Point mutations in a helical minibinder against a Wohlfahrtiimonas protein

The target was an effector binding domain-containing protein from Wohlfahrtiimonas, or possibly one domain of it: MLQPILSLRTNNFSDPKIIKKVTDLWAKALKTLTDHHGSIYGVYHNYDSNYQGDYDLSISITTEQLQDNTITLGHNYREFPIALNQPSSIVEVWQNIWQMEKNGELDRQYDADYEEYRSDGKVSIFISLKS

The starting design was a 91-residue minibinder: NNEERATRDAAVATVLLDRLLHGVKKIEEEMKKDLTEKDKEELRDAINDKLDLVESIYSIVEEYTDKKAKKIKKELEKVKKKLEKLLKELN

Predicted structure:
Amino acid sequence: MLQPILSLRTNNFSDPKIIKKVTDLWAKALKTLTDHHGSIYGVYHNYDSNYQGDYDLSISITTEQLQDNTITLGHNYREFPIALNQPSSIVEVWQNIWQMEKNGELDRQYDADYEEYRSDGKVSIFISLKS
Amino acid sequence: NNEERATRDAAVATVLLDRLLHGVKKIEEEMKKDLTEKDKEELRDAINDKLDLVESIYSIVEEYTDKKAKKIKKELEKVKKKLEKLLKELN
């Protein structure tokens, strides 16, 4: 289970301030989490529709305590590792995920998807799949 | 512990820097077109937003002195100089 620390609502295509909002959210969340060990998660959830619609981004950590806003994860995820040594790699991976979905190669559940930022420095995108 | 946090925060900053660089490249492409005065004003606003992003990303790694943090700070300084040059070129 993942517990949101800070959240915002946005749209990839219609919010002209998305990059600033997302960047400021991460910066603020990291200042709050100075004593947290383990991964930090950028969780995409509460989708209005698919990736073209509005959604919430919640900077989150693992929890064993259920609260009203605690995020429960799906059961079938596909991992997309991010190569941090290459420019634009996360943008390209998201674009590839959207293209794979359009091509019928990825059957997305749209409950909750996430980016995991590990304490060893590795980053991956996890996409929730149907079935 | 402090090393793990520095490593993780550097990964976050690197991801945000990737998005910033993508945005800067898009601005450079738009500046090669025939621009109206409205187009120029929109580009000035976009450049100033990216300058603010430079400062926000810098703040993530500001307190760290390890090799990865220093590299990110140096890259952010280069991006800042490029954005300032682009802003001058719009006049």

The site combined target helices bearing T23, W26, L30 and I90 with strands bearing I40 and Y117 and neighboring loops. Binder helix 1 lay across this largely hydrophobic surface, while helix 2 ran beside target residues K17 to L30. All structures and binding changes were computational predictions, not laboratory measurements. Each candidate was made from, and compared with, the best design so far (the template).

The first candidate, D9G with L53K, ranked far lower than the starting design. In helix 1, glycine gave up the contact of D9 with target L30. In helix 2, lysine kept the contacts of L53 with target I19 and K20 but lost T23. Hydrogen bonds gained by binder E4 and R19 did not compensate. Glycine may have destabilized the helix, or lysine may have been repelled by target K20, but the two effects were not separated.

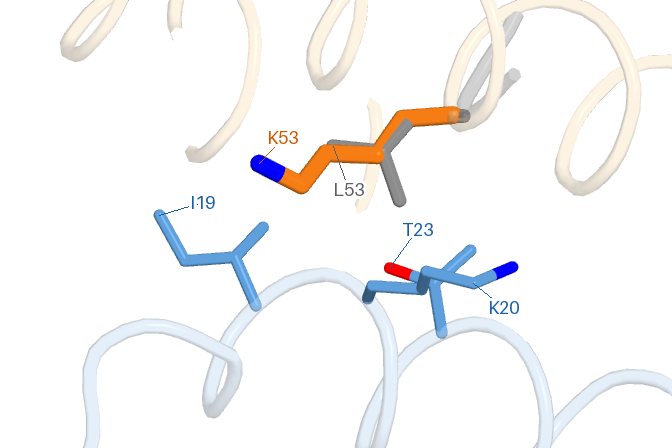
L53K near target I19, K20 and T23, with the old side chain in gray, the new one in orange and target residues in blue. Throughout, dashed lines are the polar contacts of just the one model drawn; a bond that most other predictions lack is treated as absent in the text.

A11I with V15S was predicted to be deleterious. Binder A11 had touched only target G121, whereas isoleucine also reached L84, Y117 and V123. Serine at position 15 hydrogen-bonded to target Y117 but lost the valine's packing against I90. Either a crowded position 11 or the loss of nonpolar surface at 15 could have been responsible.

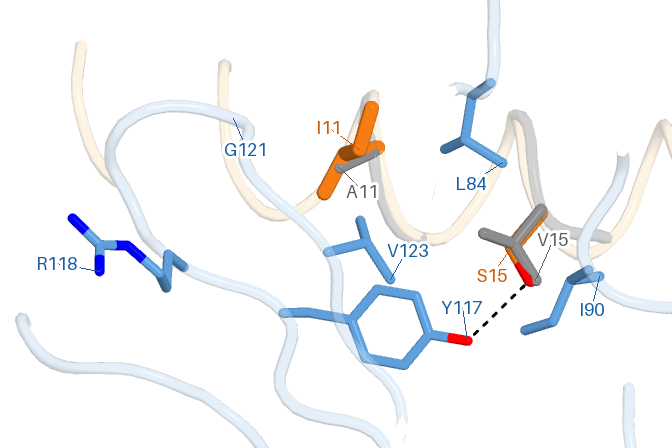
A11I and V15S with target L84, I90, Y117, G121 and V123.

V12I with V79T ranked about level with the template. Isoleucine met the same target residues as valine (W26, L30 and Y117), suggesting that this hydrophobic patch could take an extra carbon. Position 79, in helix 3, had no consistent target contact with either side chain.

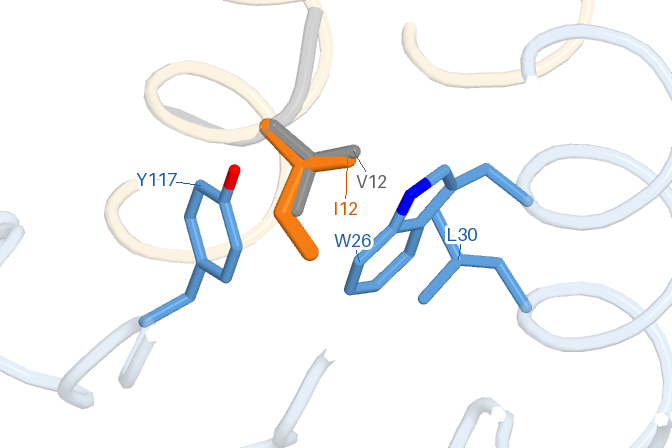
V12I against target W26, L30 and Y117.

R8Q was predicted to be neutral. Arginine had hydrogen-bonded to the backbone of target H36 and G38 and lain against I40, Y117 and R118. Glutamine bonded to the backbone of G38 and Y117 and still touched I40 and R118, so a positive charge appeared dispensable here.

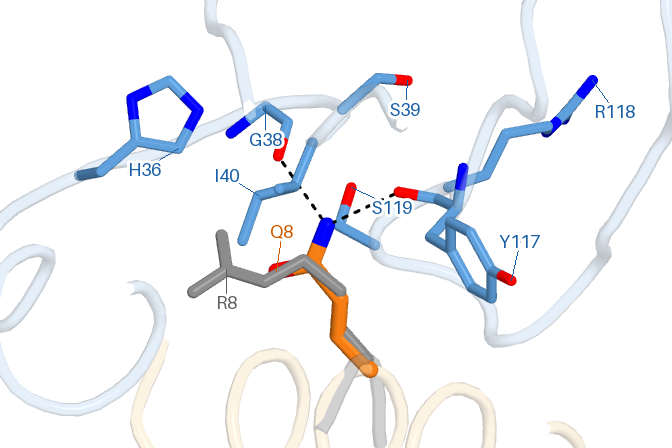
R8Q among target H36, G38, I40, Y117 and R118.

The pairing of A11V and R19V left the design about as likely to bind, by the model. Valine at 11 added target V123 to the G121 contact, while valine at 19 exchanged target I90 for I19 and V91. Binder T7 and R8 lost some packing against the target's Y117–D120 stretch, so contacts were redistributed without net benefit.

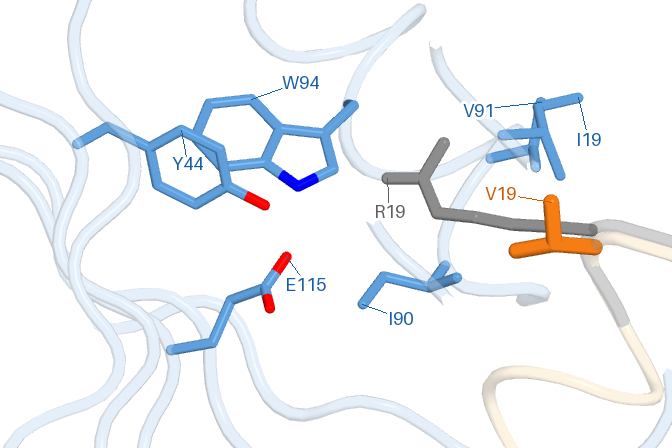
R19V with target I19, I90 and V91.

A11I alone scored below the template. Isoleucine again reached target L84, Y117, G121 and V123, but binder T7 lost target D120 and binder T14 lost target L84. Its long, branched side chain may have pushed the neighboring helical turns off the surface. This mutation was thus enough to impose a penalty, leaving the earlier role of V15S uncertain.

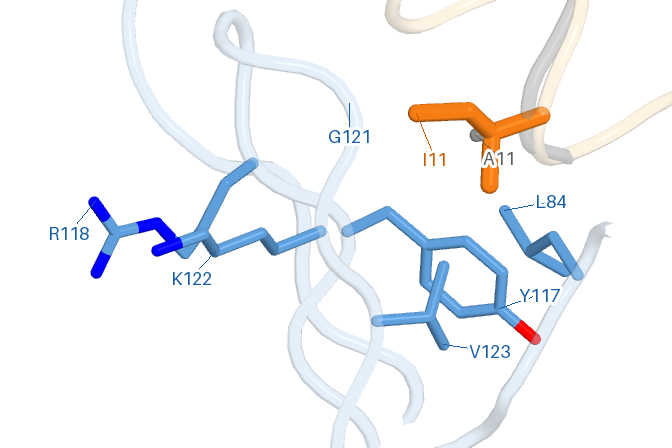
A11I beside target L84, Y117, G121 and V123.

R8M with D18Q was computed to be favorable. Methionine gave up the arginine's backbone hydrogen bonds and packed against target S39, I40, Y117 and R118. Binder D18 had only grazed target S88 and S89, whereas glutamine hydrogen-bonded to the backbone of A83, Q86 and I90 and lay against P87, S89 and I90. Glutamine is longer than aspartate and can donate hydrogen bonds, which plausibly suited this exposed backbone. Neither mutation was tried alone, so the credit could not be divided, and both entered the template.

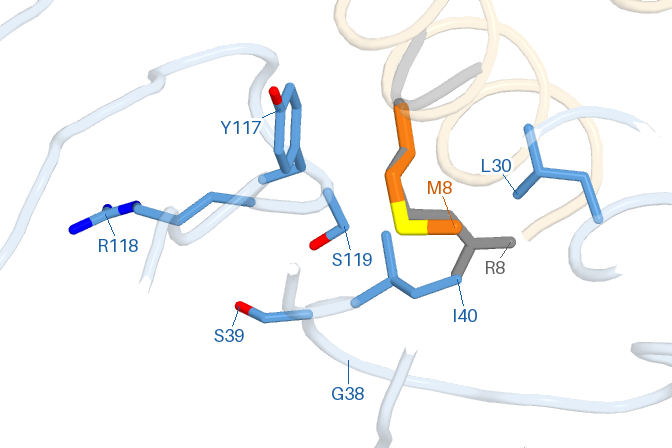
R8M among target S39, I40, Y117 and R118.

L53T made the design more likely to bind, by the model, and was also carried forward. Leucine had contacted target I19, K20 and T23, while threonine touched only T23. Binder D49 now packed against target K17 and K20, and binder K50 against target I19. The shorter side chain may have let helix 2 settle closer, something the long lysine tried earlier would not have offered.

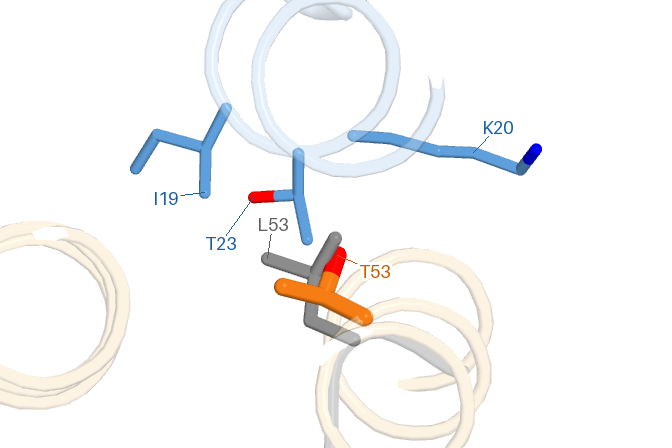
L53T beside target I19, K20 and T23.

On the template carrying R8M, D18Q and L53T, the addition of D9K and L21M was predicted to be neutral. Lysine packed against target L30, which D9 now only brushed, and methionine remained as marginal to target P87 as leucine had been. Tolerance of a charge reversal suggested that the acid at position 9 mattered little.

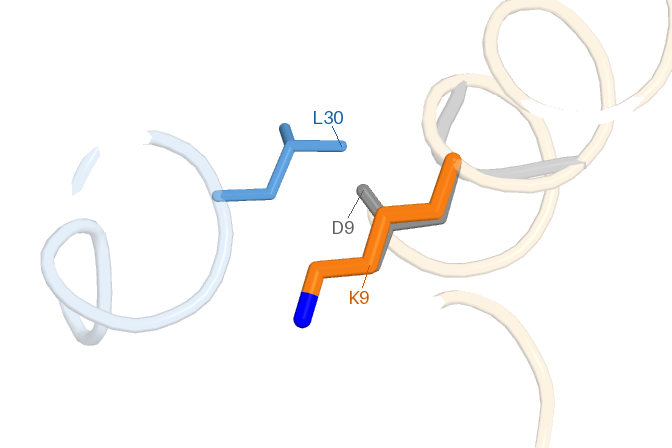
D9K next to target L30.

S59G scored about the same as the template. The serine, in helix 2, had only skimmed target A27 and K31, and glycine made no lasting contact, so little interface was lost.

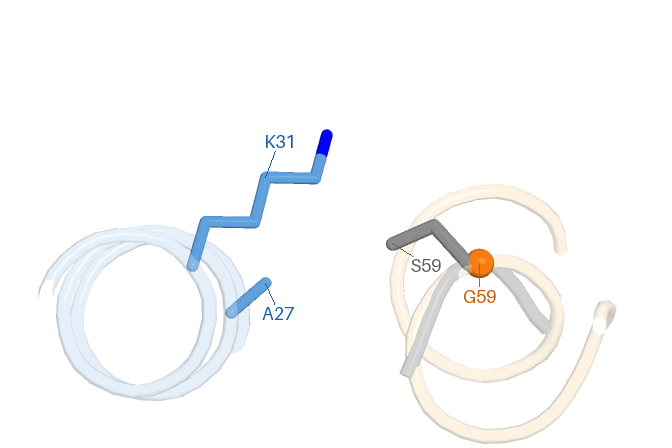
S59G near target A27 and K31.

With T14Y and L16Q, the ranking was essentially unchanged. Tyrosine rested on target L84 as threonine had, and glutamine kept the leucine's contacts with target T23 and W26. Binder D9 and L21 gained packing on target L30 and P87, respectively. A larger residue at 14 and a polar one at 16 were thus tolerated, at least together.

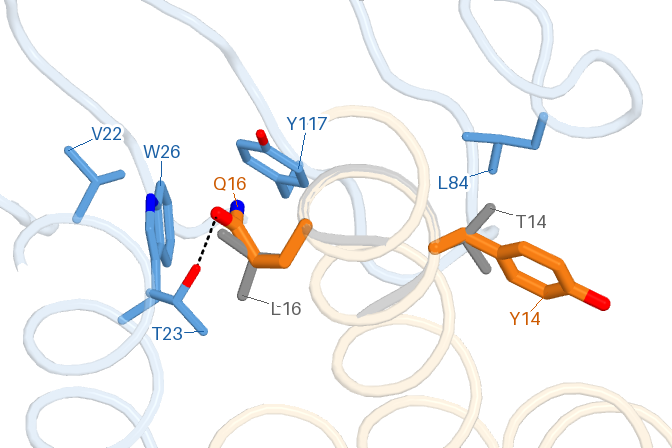
T14Y and L16Q with target T23, W26 and L84.

T14S with I57L was computed to be neither favorable nor unfavorable. Serine nearly lost touch with target L84, while leucine in helix 2 preserved the isoleucine's contact with target T23. Alongside the tyrosine result, this suggested that position 14 was undemanding about size.

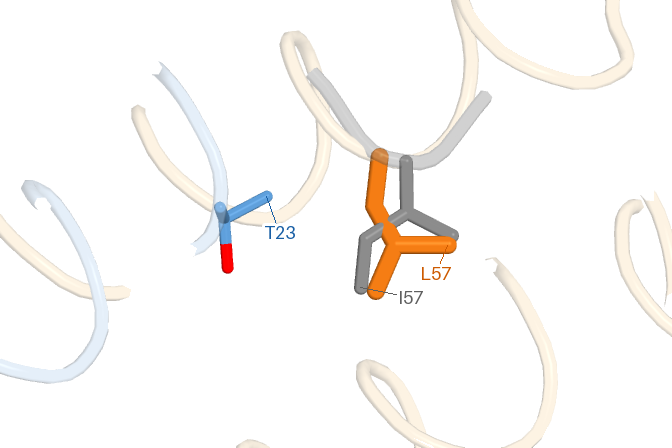
I57L against target T23.

V12I, now tried alone, ranked alongside the template. The contacts with target W26, L30 and Y117 persisted, while binder M8 gained target S119 and binder T7 lost target D120. Valine and isoleucine, both branched and nonpolar, seemed interchangeable here.

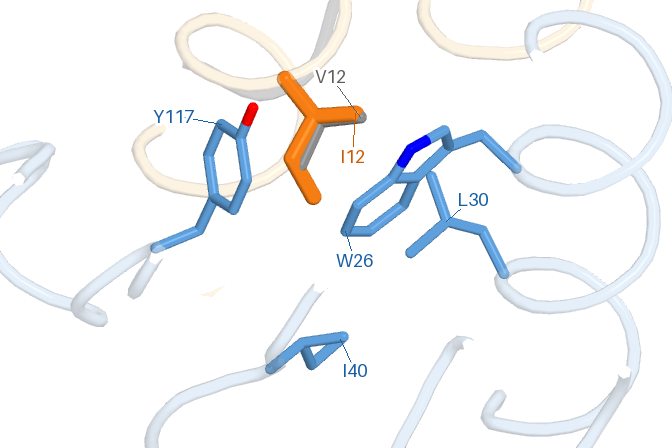
V12I with target W26, L30, I40 and Y117.

For T7V, the predicted effect was neutral. Valine, similar in shape to threonine, lay against target D120 just as threonine had, implying that the hydroxyl contributed little.

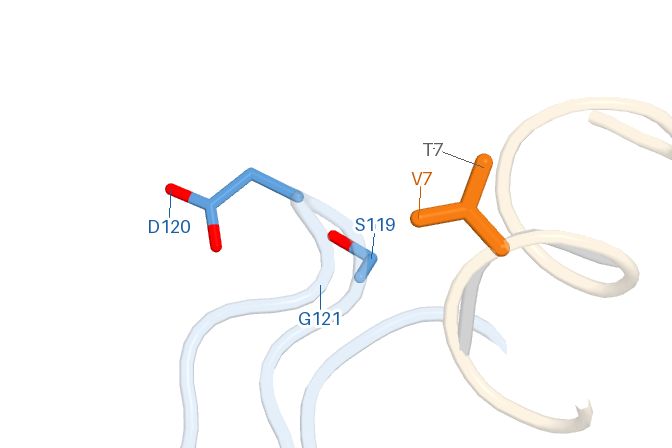
T7V beside target S119, D120 and G121.

A11H scored level with the template. Histidine kept the alanine's contact with target G121, hydrogen-bonded to its backbone and reached L84, while binder T7 lost target D120 and binder V15 lost target V123. Size alone therefore did not explain the isoleucine penalty. The flat, polar ring may have fitted more easily, or its hydrogen bond may have offset the lost packing.

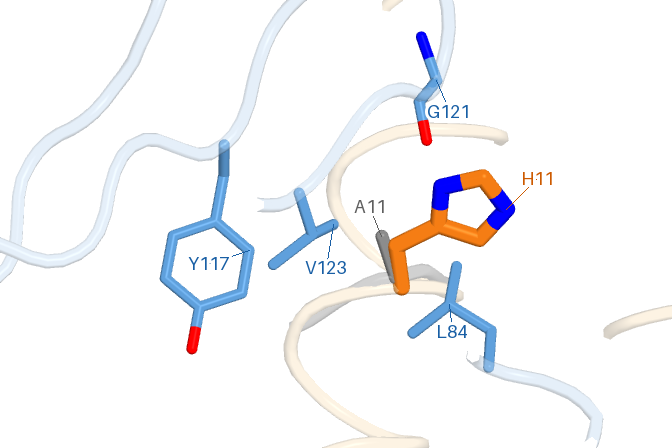
A11H with target L84, Y117, G121 and V123.

V12R was less likely to bind, by the model. Arginine touched the same target W26, L30 and Y117 as valine, and binder R5 gained a hydrogen bond to the backbone of target T34, so the contacts alone did not explain the drop. The likely cost was placing a long, charged side chain in a hydrophobic patch that had accepted valine and isoleucine.

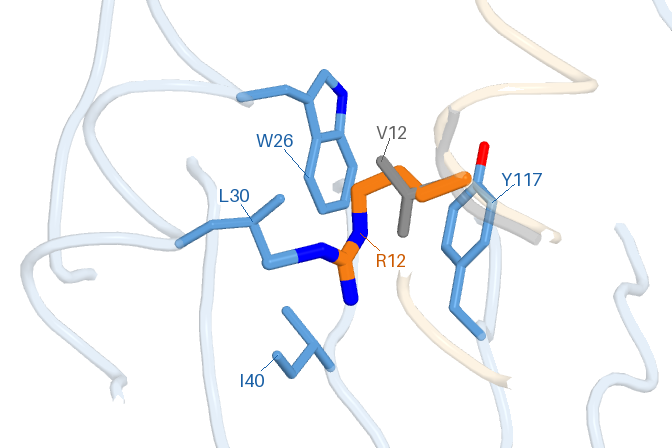
V12R against target W26, L30, I40 and Y117.

The best design carried R8M, D18Q and L53T and ranked far higher than the start, with a confidently predicted interface: NNEERATMDAAVATVLLQRLLHGVKKIEEEMKKDLTEKDKEELRDAINDKLDTVESIYSIVEEYTDKKAKKIKKELEKVKKKLEKLLKELN

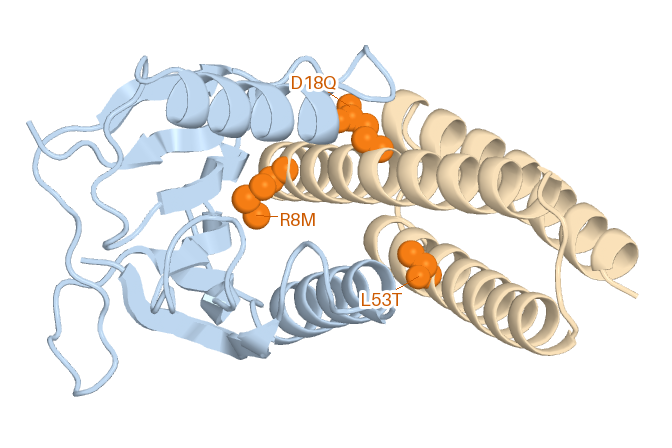
The final complex, with the target in pale blue, the binder in pale orange and side chains that differ from the start as orange spheres.

Overall, the predictions favored a helix 1 with a nonpolar core. Binder position 12 suited valine or isoleucine against target W26, L30 and Y117, with V15 packed on target I90, Y117 and V123 and L16 on target T23 and W26. Methionine at 8, against target I40 and Y117, was favored jointly with glutamine at 18, which bonded to the backbone of target A83, Q86 and I90. Alanine sufficed at 11, opposite target G121. Binder R19 bonded to target Y44 and E115 in the final model, although its earlier replacement in a double mutant had been neutral.

In helix 2, the predictions favored a short threonine at 53 against target T23, flanked by a salt bridge from binder D49 to target K17, a hydrogen bond from binder S56 to target D24, and binder I60 packed on target A27 and L30. Binder positions 7, 14, 21 and 59 accepted the substitutions tried. The changes to avoid, by the model, were arginine at 12, isoleucine at 11 despite its wider reach and, above all, the combination of glycine at 9 with lysine at 53.